Designing a minibinder for L-ribulose-5-phosphate 4-epimerase UlaF

This site on UlaF, from Eubacteriales, mixes exposed hydrophobic side chains with many charged ones. An 82-residue helical binder has to cover the oily patches while compensating any polar groups it cuts off from water.

Target sequence: MNSIILLSLKEQLLKASKEVGLSGLCRHKTGNLSVINRKEQYIIITPSAISKARLVLADLVVCDFEGNILDNPNNNKPSSELPMHIACYRNRGDVHSVVHTHSTYATAFAVKGLEIPPVVTESVFYNDNTTVIGYGKPGSAELAEKVAAGISDNSDVLILEKHGVIVMGEAIAETILKAKYVEEVAKVALLSSMLNENNL

Starting binder: SNREFRRRFSRLMRNQREELEAALEEDDIARTRELAARHRQERREFLRERFGDDEEMFNYFNDVFEQDDRDFERFLRRAEDH

This is the structural model for those sequences.
């Protein structure tokens, strides 16, 4: 692993992780983020059970595509959701970052197994489409298999039934921006749907 | 179309990443800094083409990448000192 490229990727992931933690997209210990180096074939992922807002550089875990640990300075467990991050990378060769959140409004659609409709201009950042993935136990091979089966070139956003969302992108900064827009559009979609014909 | 925008933007970012990584692998900090400056301008032009006079959409997207550019320059200064 080239040390300067690895450090650069770790710093980018750390910054993004703190931002989603502080912004409320990944409150408490929820959510996980990863980036990939495809040339050297490794994934850097956030650890289990540590608040995104409190991460330090040494907390990040480097894994291969089989989930074997390549670098782990603080001896953390990688996120239990690593299998579905790998599924994203294996099925979308244009993706270099994956963000998984339990953000409130987007997760409300996930609870109902509903796509988030593209009700406002900001939906352009994640392409007008979301894809619903049927329920699989969090962290399970079953969930990762369902994610793999549901991935297409038409959507960067996967709605995980009764769980949360996955957002895929080319760079981590872009990917967390998409995740923020997904949440904002979900909020508008939900609130606007509460305006019904009986109120007119 | 949003699909066309996303495909083109993804291609731009991929090409920029590959150039930066190649320069970093060569330990060529001066060239890496030069590429970063060119890439910043290329992204601004691409976003301006897509959003035109929609300053809110342009700035919201562009401000994230400009913060990343500042953080990357700080990273390069540290790498240059060592």
């Amino acid at each position: 692993m080239n040390s300067i490229i690895l450090l650069s990727l770790k710093e980018q992931l750390l910054k993004a992780s703190k931002e989603v933690g502080l912004s409320g997209l990944c409150r408490h210990k929820t959510g996980n983020l990863s980036v990939i180096n495809r040339k050297e074939q490794y994934i850097i992922i956030t650890p289990s059970a540590i608040s995104k807002a409190r991460l330090v550089l040494a907390d990040l875990v480097v894994c291969d595509f089989e989930g074997n640990i390549l670098d782990n300075p603080n001896n953390n467990k990688p996120s239990s959701e690593l299998p579905m991050h790998i599924a994203c990378y294996r099925n979308r060769g244009d993706v270099h970052s994956v963000v998984h959140t339990h953000s409130t409004y987007a997760t409300a659609f996930a609870v109902k197994g509903l796509e988030i409709p593209p009700v406002v201009t900001e939906s352009v950042f994640y392409n007008d489409n979301t894809t619903v993935i049927g329920y699989g136990k969090p962290g399970s091979a079953e969930l990762a298999e369902k994610v793999a089966a549901g991935i297409s070139d038409n959507s960067d956003v996967l709605i995980l039934e009764k769980h949360g969302v996955i957002v895929m992108g080319e760079a981590i900064a872009e990917t967390i921006l998409k995740a923020k827009y997904v949440e904002e559009v979900a909020k508008v979609a939900l609130l606007s749907s509460m305006l019904n014909e009986n109120n007119l | 179309s949003n699909r066309e925008f996303r495909r083109r933007f993804s291609r731009l970012m991929r090409n920029q990443r590959e150039e930066l990584e190649a320069a970093l692998e060569e330990d060529d900090i001066a060239r890496t800094r030069e590429l970063a400056a060119r890439h910043r301008q290329e992204r601004r032009e691409f976003l301006r083409e897509r959003f035109g006079d929609d300053e809110e959409m342009f700035n919201y997207f562009n401000d994230v990448f400009e913060q990343d550019d500042r953080d990357f320059e700080r990273f390069l200064r540290r790498a240059e000192d060592h």

All structures and outcomes here are computed, and none has been checked by experiment. Each mutant is built from and compared with the parent sequence, the best binder so far. Mutated residues always belong to the binder.

1. Glu21, in helix 1, only grazes target Ile5. Is methionine in place of Glu21 worth trying? Result: Probably not; binding is predicted to fall. Met21 packs against target Ile5, but binder Met13 loses target Glu174. These contacts do not clearly explain the decline.

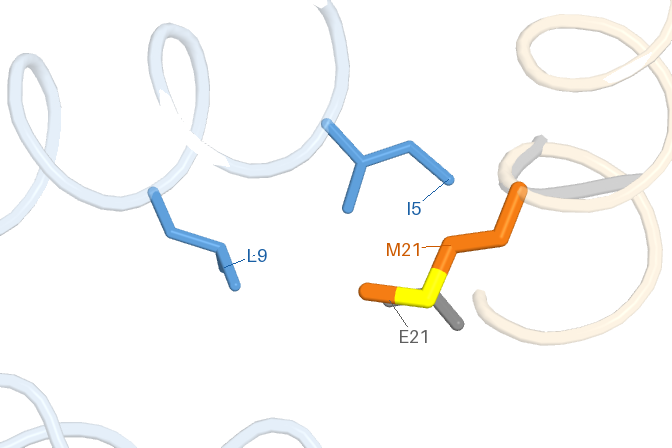
Methionine in place of Glu21 near target Ile5 and Leu9, with the old side chain gray, the new one orange and target residues blue. Here and below, any dashes link polar atoms that lie close in one sampled model; a bond that most other predictions lack is treated as absent in the text.

2. This mutant has glutamate in place of Arg3 and Asp71, tryptophan in place of Phe61 and threonine in place of Phe72. Phe61 rests on target Phe125, Asp71 forms a salt bridge with target Lys15, and the others hardly touch. Does binding improve? Result: No, predicted binding declines sharply. Glu3 reaches target Asn127 and Trp61 adds target Leu177, but Glu71 loses the salt bridge. That loss may contribute, though no mutation is isolated.

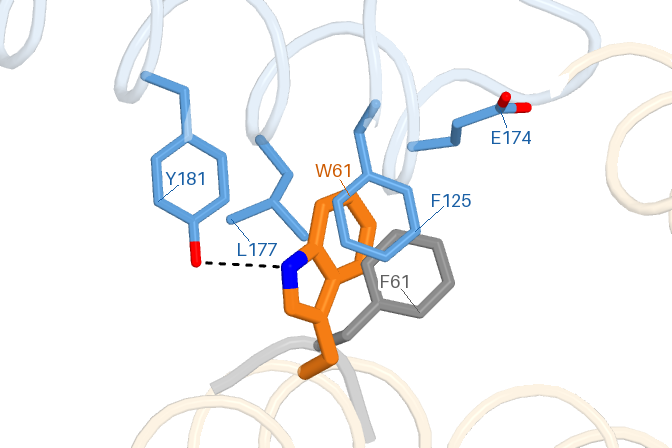
Tryptophan in place of Phe61, with target Phe125, Glu174, Leu177 and Tyr181.

3. Arg17, in helix 1, hydrogen-bonds to target His96 and pairs with target Glu170. What would happen with methionine in place of Arg17? Result: Binding is expected to weaken. Met17 only brushes target Gln12. An uncharged side chain loses both polar links, and new contacts from binder Arg6 and Ser10 apparently cannot compensate.

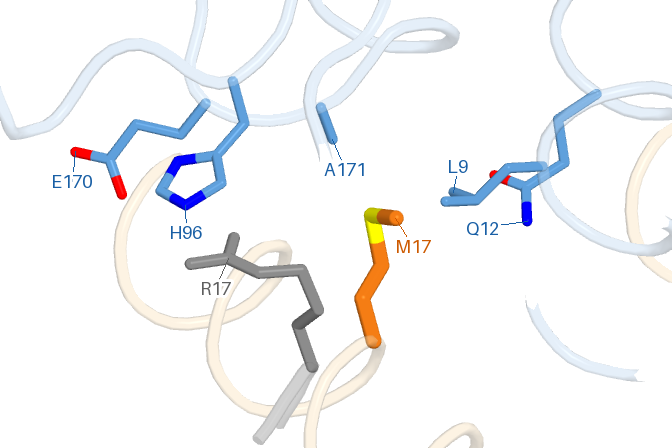
Methionine in place of Arg17, with target Gln12, His96 and Glu170.

4. Met13, in helix 1, lies against target Glu170 and Glu174. Does leucine in place of Met13 tend to improve or spoil binding? Result: It is predicted to improve it, and Leu13 joins the parent sequence. Leucine keeps only the Glu170 contact, so contacts do not explain the gain. Its less flexible side chain may cost less to hold still.

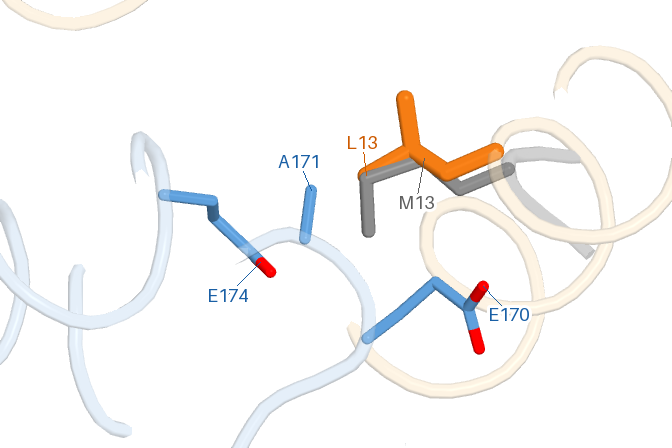
Leucine in place of Met13, with target Glu170, Ala171 and Glu174.

5. Take tryptophan in place of Arg6 and Arg50, asparagine in place of Leu13 and threonine in place of Phe75. Arg6 touches target Asn127, Arg50 grazes target Val124, Leu13 meets target Glu170, and Phe75 covers target Ile4, Leu7, Ser8 and Glu11. Does binding go up, down or stay flat? Result: Far down, in the prediction. The binder cannot be placed reliably, so new contacts are unknown. Losing the broad Phe75 ring is one plausible cause.

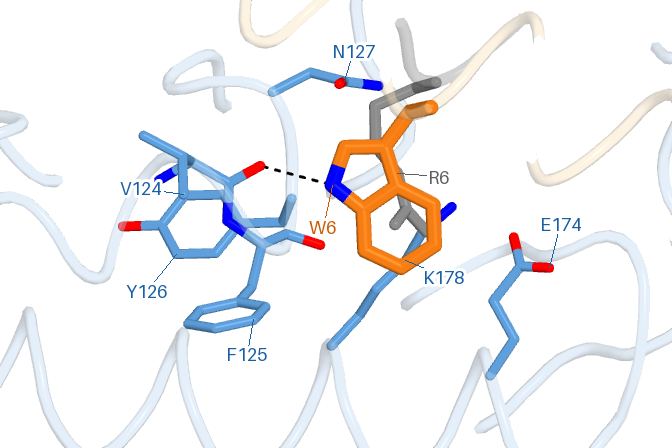
Tryptophan in place of Arg6, with target Phe125, Tyr126 and Asn127.

6. Arg7 has no lasting partner, while Arg78, in helix 3, pairs with target Glu11. True or false: glutamine in place of Arg7, with lysine in place of Arg78, weakens binding. Result: False; computed binding is about equal, and the parent sequence stays. Gln7 remains free and Lys78 keeps the salt bridge, suggesting that either positive side chain serves.

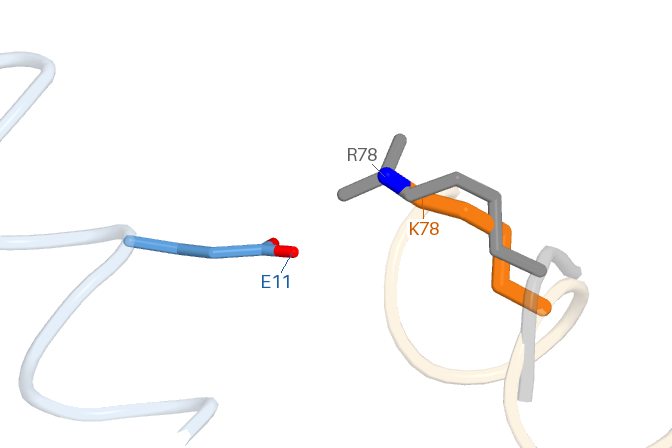
Lysine in place of Arg78, with target Glu11.

7. Consider aspartate in place of Arg3 and Met57, glutamate in place of Leu24 and proline in place of Phe61. Arg3 hydrogen-bonds to target Asn154, Leu24 touches target Ile4, and Met57 and Phe61 meet target Phe125. Worth making? Result: Probably not; a large loss is predicted. No dependable arrangement of the complex emerges. Acids suit hydrophobic patches poorly, and proline may disrupt helix 3, but these effects cannot be separated.

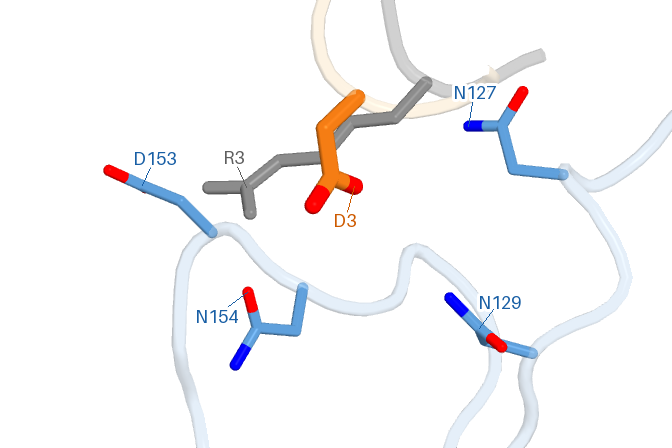
Aspartate in place of Arg3, overlaid on the parent's pose, with target Asn127, Asp153 and Asn154.

8. In helix 3, Tyr60 lies against target Phe125 and Tyr181, and Asp68 against target Ala173. Does glutamine in place of Tyr60, with alanine in place of Asp68, improve on the parent sequence? Result: Yes, modelled binding improves, and both carry forward. Gln60 keeps the Phe125 contact and hydrogen-bonds to target Tyr181, while Ala68 scarcely touches. The new bond or alanine's preference for helices could be responsible.

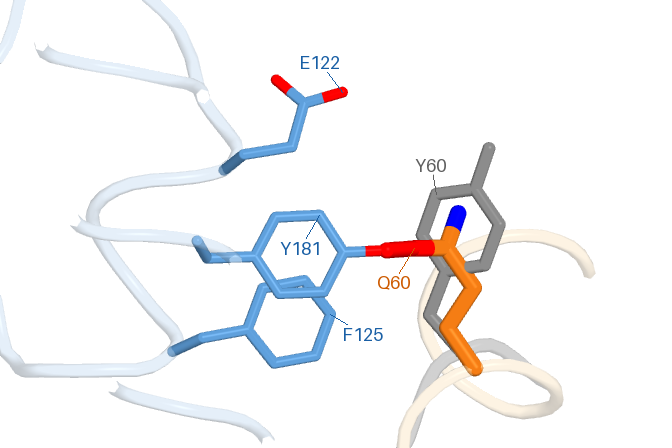
Glutamine in place of Tyr60, with target Glu122, Phe125 and Tyr181.

9. Suppose glycine goes in place of Glu26 and Met57, alanine in place of Thr32 and tyrosine in place of Phe61. Only Met57 (on target Thr121 and Phe125) and Phe61 (on target Phe125) make steady contact. What would happen? Result: Little change is expected, and none is kept. Gly57 nearly lets go, while Tyr61 adds target Leu177 and a hydrogen bond to target Glu174. Gains and losses may cancel.

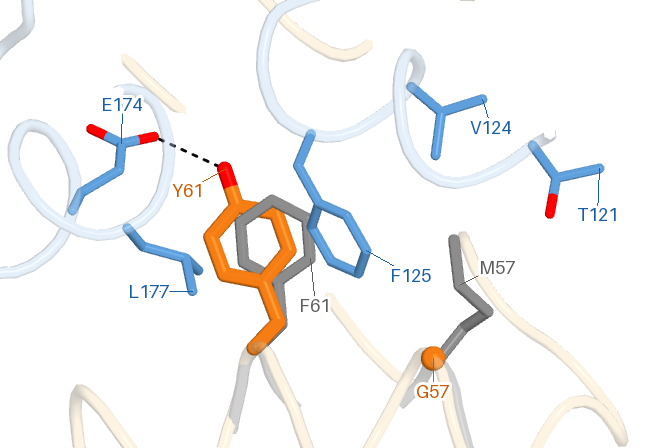
Tyrosine in place of Phe61 and glycine in place of Met57, with target Thr121, Phe125, Glu174 and Leu177.

10. Val64, in helix 3, sits against target Ala173 and Leu177. Does leucine in place of Val64 help or spoil binding? Result: It is predicted to spoil it. Leu64 has the same partners, so the cause is unclear; the longer side chain may fit less comfortably.

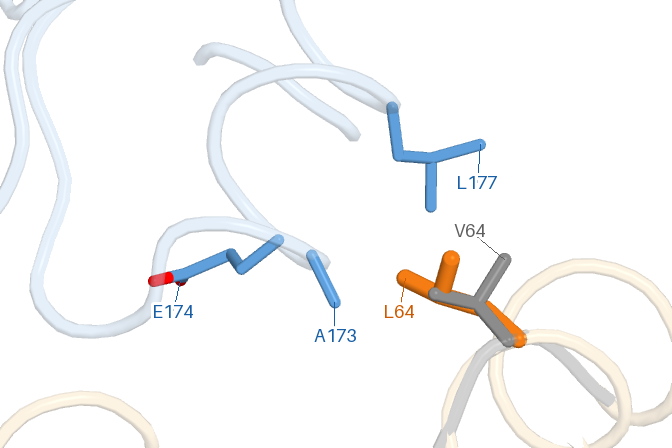
Leucine in place of Val64, with target Ala173, Glu174 and Leu177.

11. This mutant has alanine in place of Thr32, methionine in place of Phe61, aspartate in place of Gln67 and valine in place of Ala79. Thr32 has no steady partner, Phe61 meets target Phe125, and Gln67 and Ala79 skim target Lys15 and Ile4, respectively. Up, down or flat? Result: Up, by prediction, and all four carry forward. Met61 spans target Phe125 and Leu177, Asp67 forms a salt bridge with target Lys15, and Val79 packs against target Ile4. Binder Phe51 also gains target Phe125, while Ala32 stays clear. Charge pairing and fuller hydrophobic cover may share the credit.

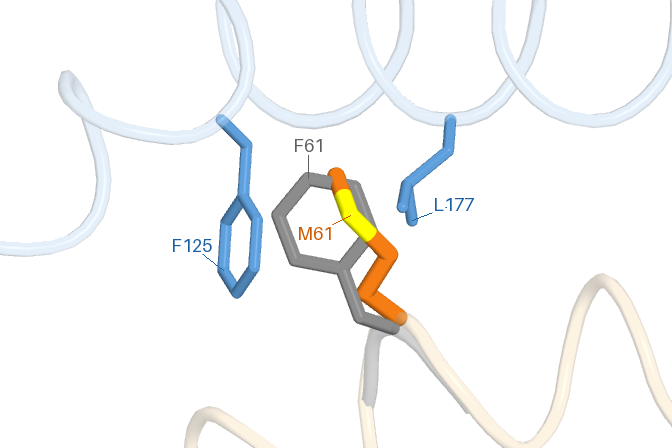
Methionine in place of Phe61, with target Phe125 and Leu177.

12. Take threonine in place of Arg6, methionine in place of Gln60, lysine in place of Phe65 and histidine in place of Phe72. Arg6 pairs with target Asp156 and bonds to the backbone of target Asp153. Gln60 bonds to target Tyr181, Phe65 touches target Glu174, and Phe72 grazes target Ser8. True or false: this mutant binds less well. Result: True, far less well in the prediction. Lys65 gains a salt bridge to target Glu174, but Thr6 and Met60 lose their predecessors' polar links, and binder Met61 and Val64 lose some packing. Together these losses probably outweigh the bridge.

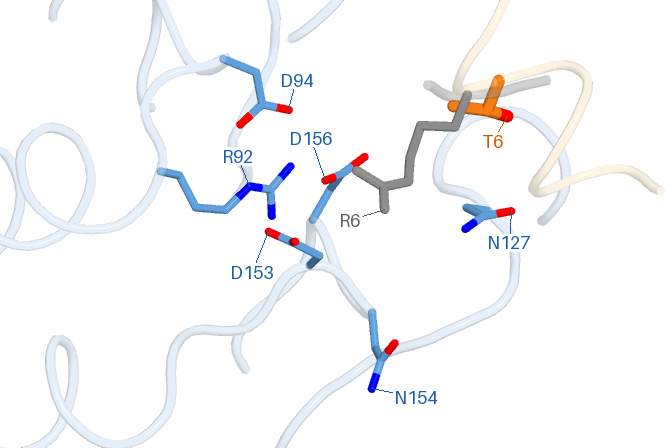
Threonine in place of Arg6, with target Asn127, Asp153 and Asp156.

13. Arg17 holds target His96 and Glu170, while Arg50, in helix 2, skims target Val124. Is asparagine in place of Arg17, with isoleucine in place of Arg50, worthwhile? Result: Probably not; weaker binding is predicted. Neither new residue keeps a steady contact. Given mutant 3, losing the reach and charge of Arg17 is the likelier cause.

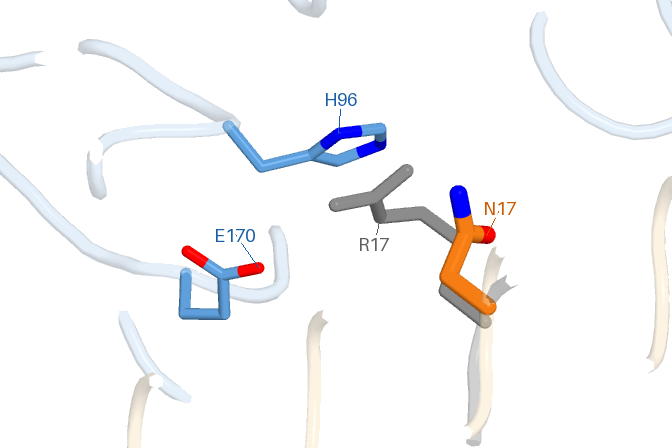
Asparagine in place of Arg17, with target His96 and Glu170.

14. In helix 1, Phe9 and Arg14 just brush target Glu174 and Glu170, respectively. Does glutamine in place of Phe9, with serine in place of Arg14, improve binding? Result: No, predicted binding is on a par, and neither is kept. Gln9 hydrogen-bonds to target Glu174, but binder Phe65 loses that partner, perhaps an even trade. Ser14 remains marginal.

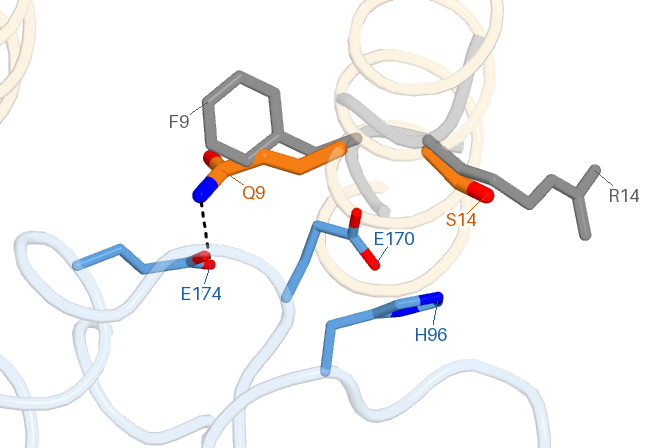
Glutamine in place of Phe9 and serine in place of Arg14, with target His96, Glu170 and Glu174.

15. Suppose glycine goes in place of Asp27, tyrosine in place of Gln60, phenylalanine in place of Met61 and glutamine in place of Asp67. Asp27, in a loop, grazes target Ile4; Gln60 bonds to target Tyr181, Met61 covers target Phe125 and Leu177, and Asp67 pairs with target Lys15. What would happen? Result: Binding is expected to weaken. Both rings touch target Phe125, but the hydrogen bond, Leu177 contact and salt bridge disappear, and Gly27 makes no steady contact. Restoring three starting residues probably undoes earlier gains.

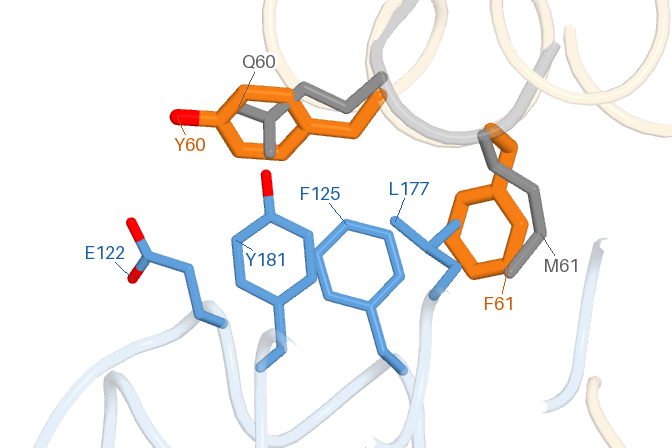
Tyrosine in place of Gln60 and phenylalanine in place of Met61, with target Phe125, Leu177 and Tyr181.

The best design is mutant 11, predicted to bind far better than the start, with a confidently modelled interface. It carries Leu13, Ala32, Gln60, Met61, Asp67, Ala68 and Val79.

Final binder: SNREFRRRFSRLLRNQREELEAALEEDDIARARELAARHRQERREFLRERFGDDEEMFNQMNDVFEDADRDFERFLRRVEDH

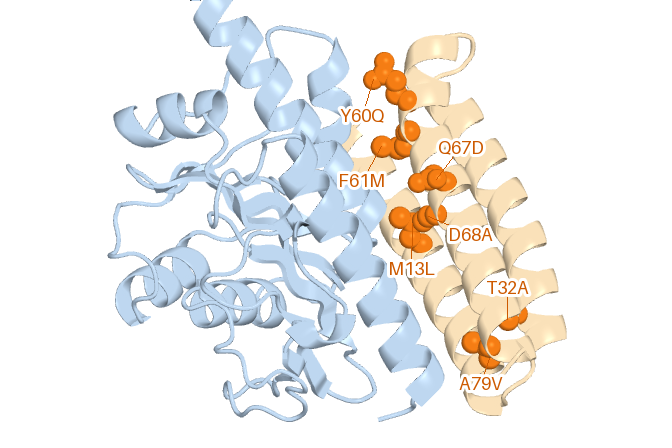
The final complex, with the target pale blue, the binder pale orange and side chains that differ from the start as orange spheres.

In helix 1, the predictions favor Leu13 and long positive side chains facing acids: Arg17 at target His96 and Glu170 and, less certainly, Arg6 at target Asp156. In helix 3, they favor Gln60 bonding to target Tyr181, Asp67 and Asp71 pairing with target Lys15, and arginine or lysine at position 78 for target Glu11.

They also favor hydrophobic cover: binder Phe51, Met57 and Met61 around target Phe125, compact Val64 against target Ala173 and Leu177, and binder Leu24, Phe75 and Val79 around target Ile4.

Single mutations argue against methionine at binder positions 17 and 21 and leucine at 64. Combined mutations warn more tentatively against acids on the hydrophobic patches, proline in helix 3 and shrinking Phe75. An added contact alone does not ensure better predicted binding.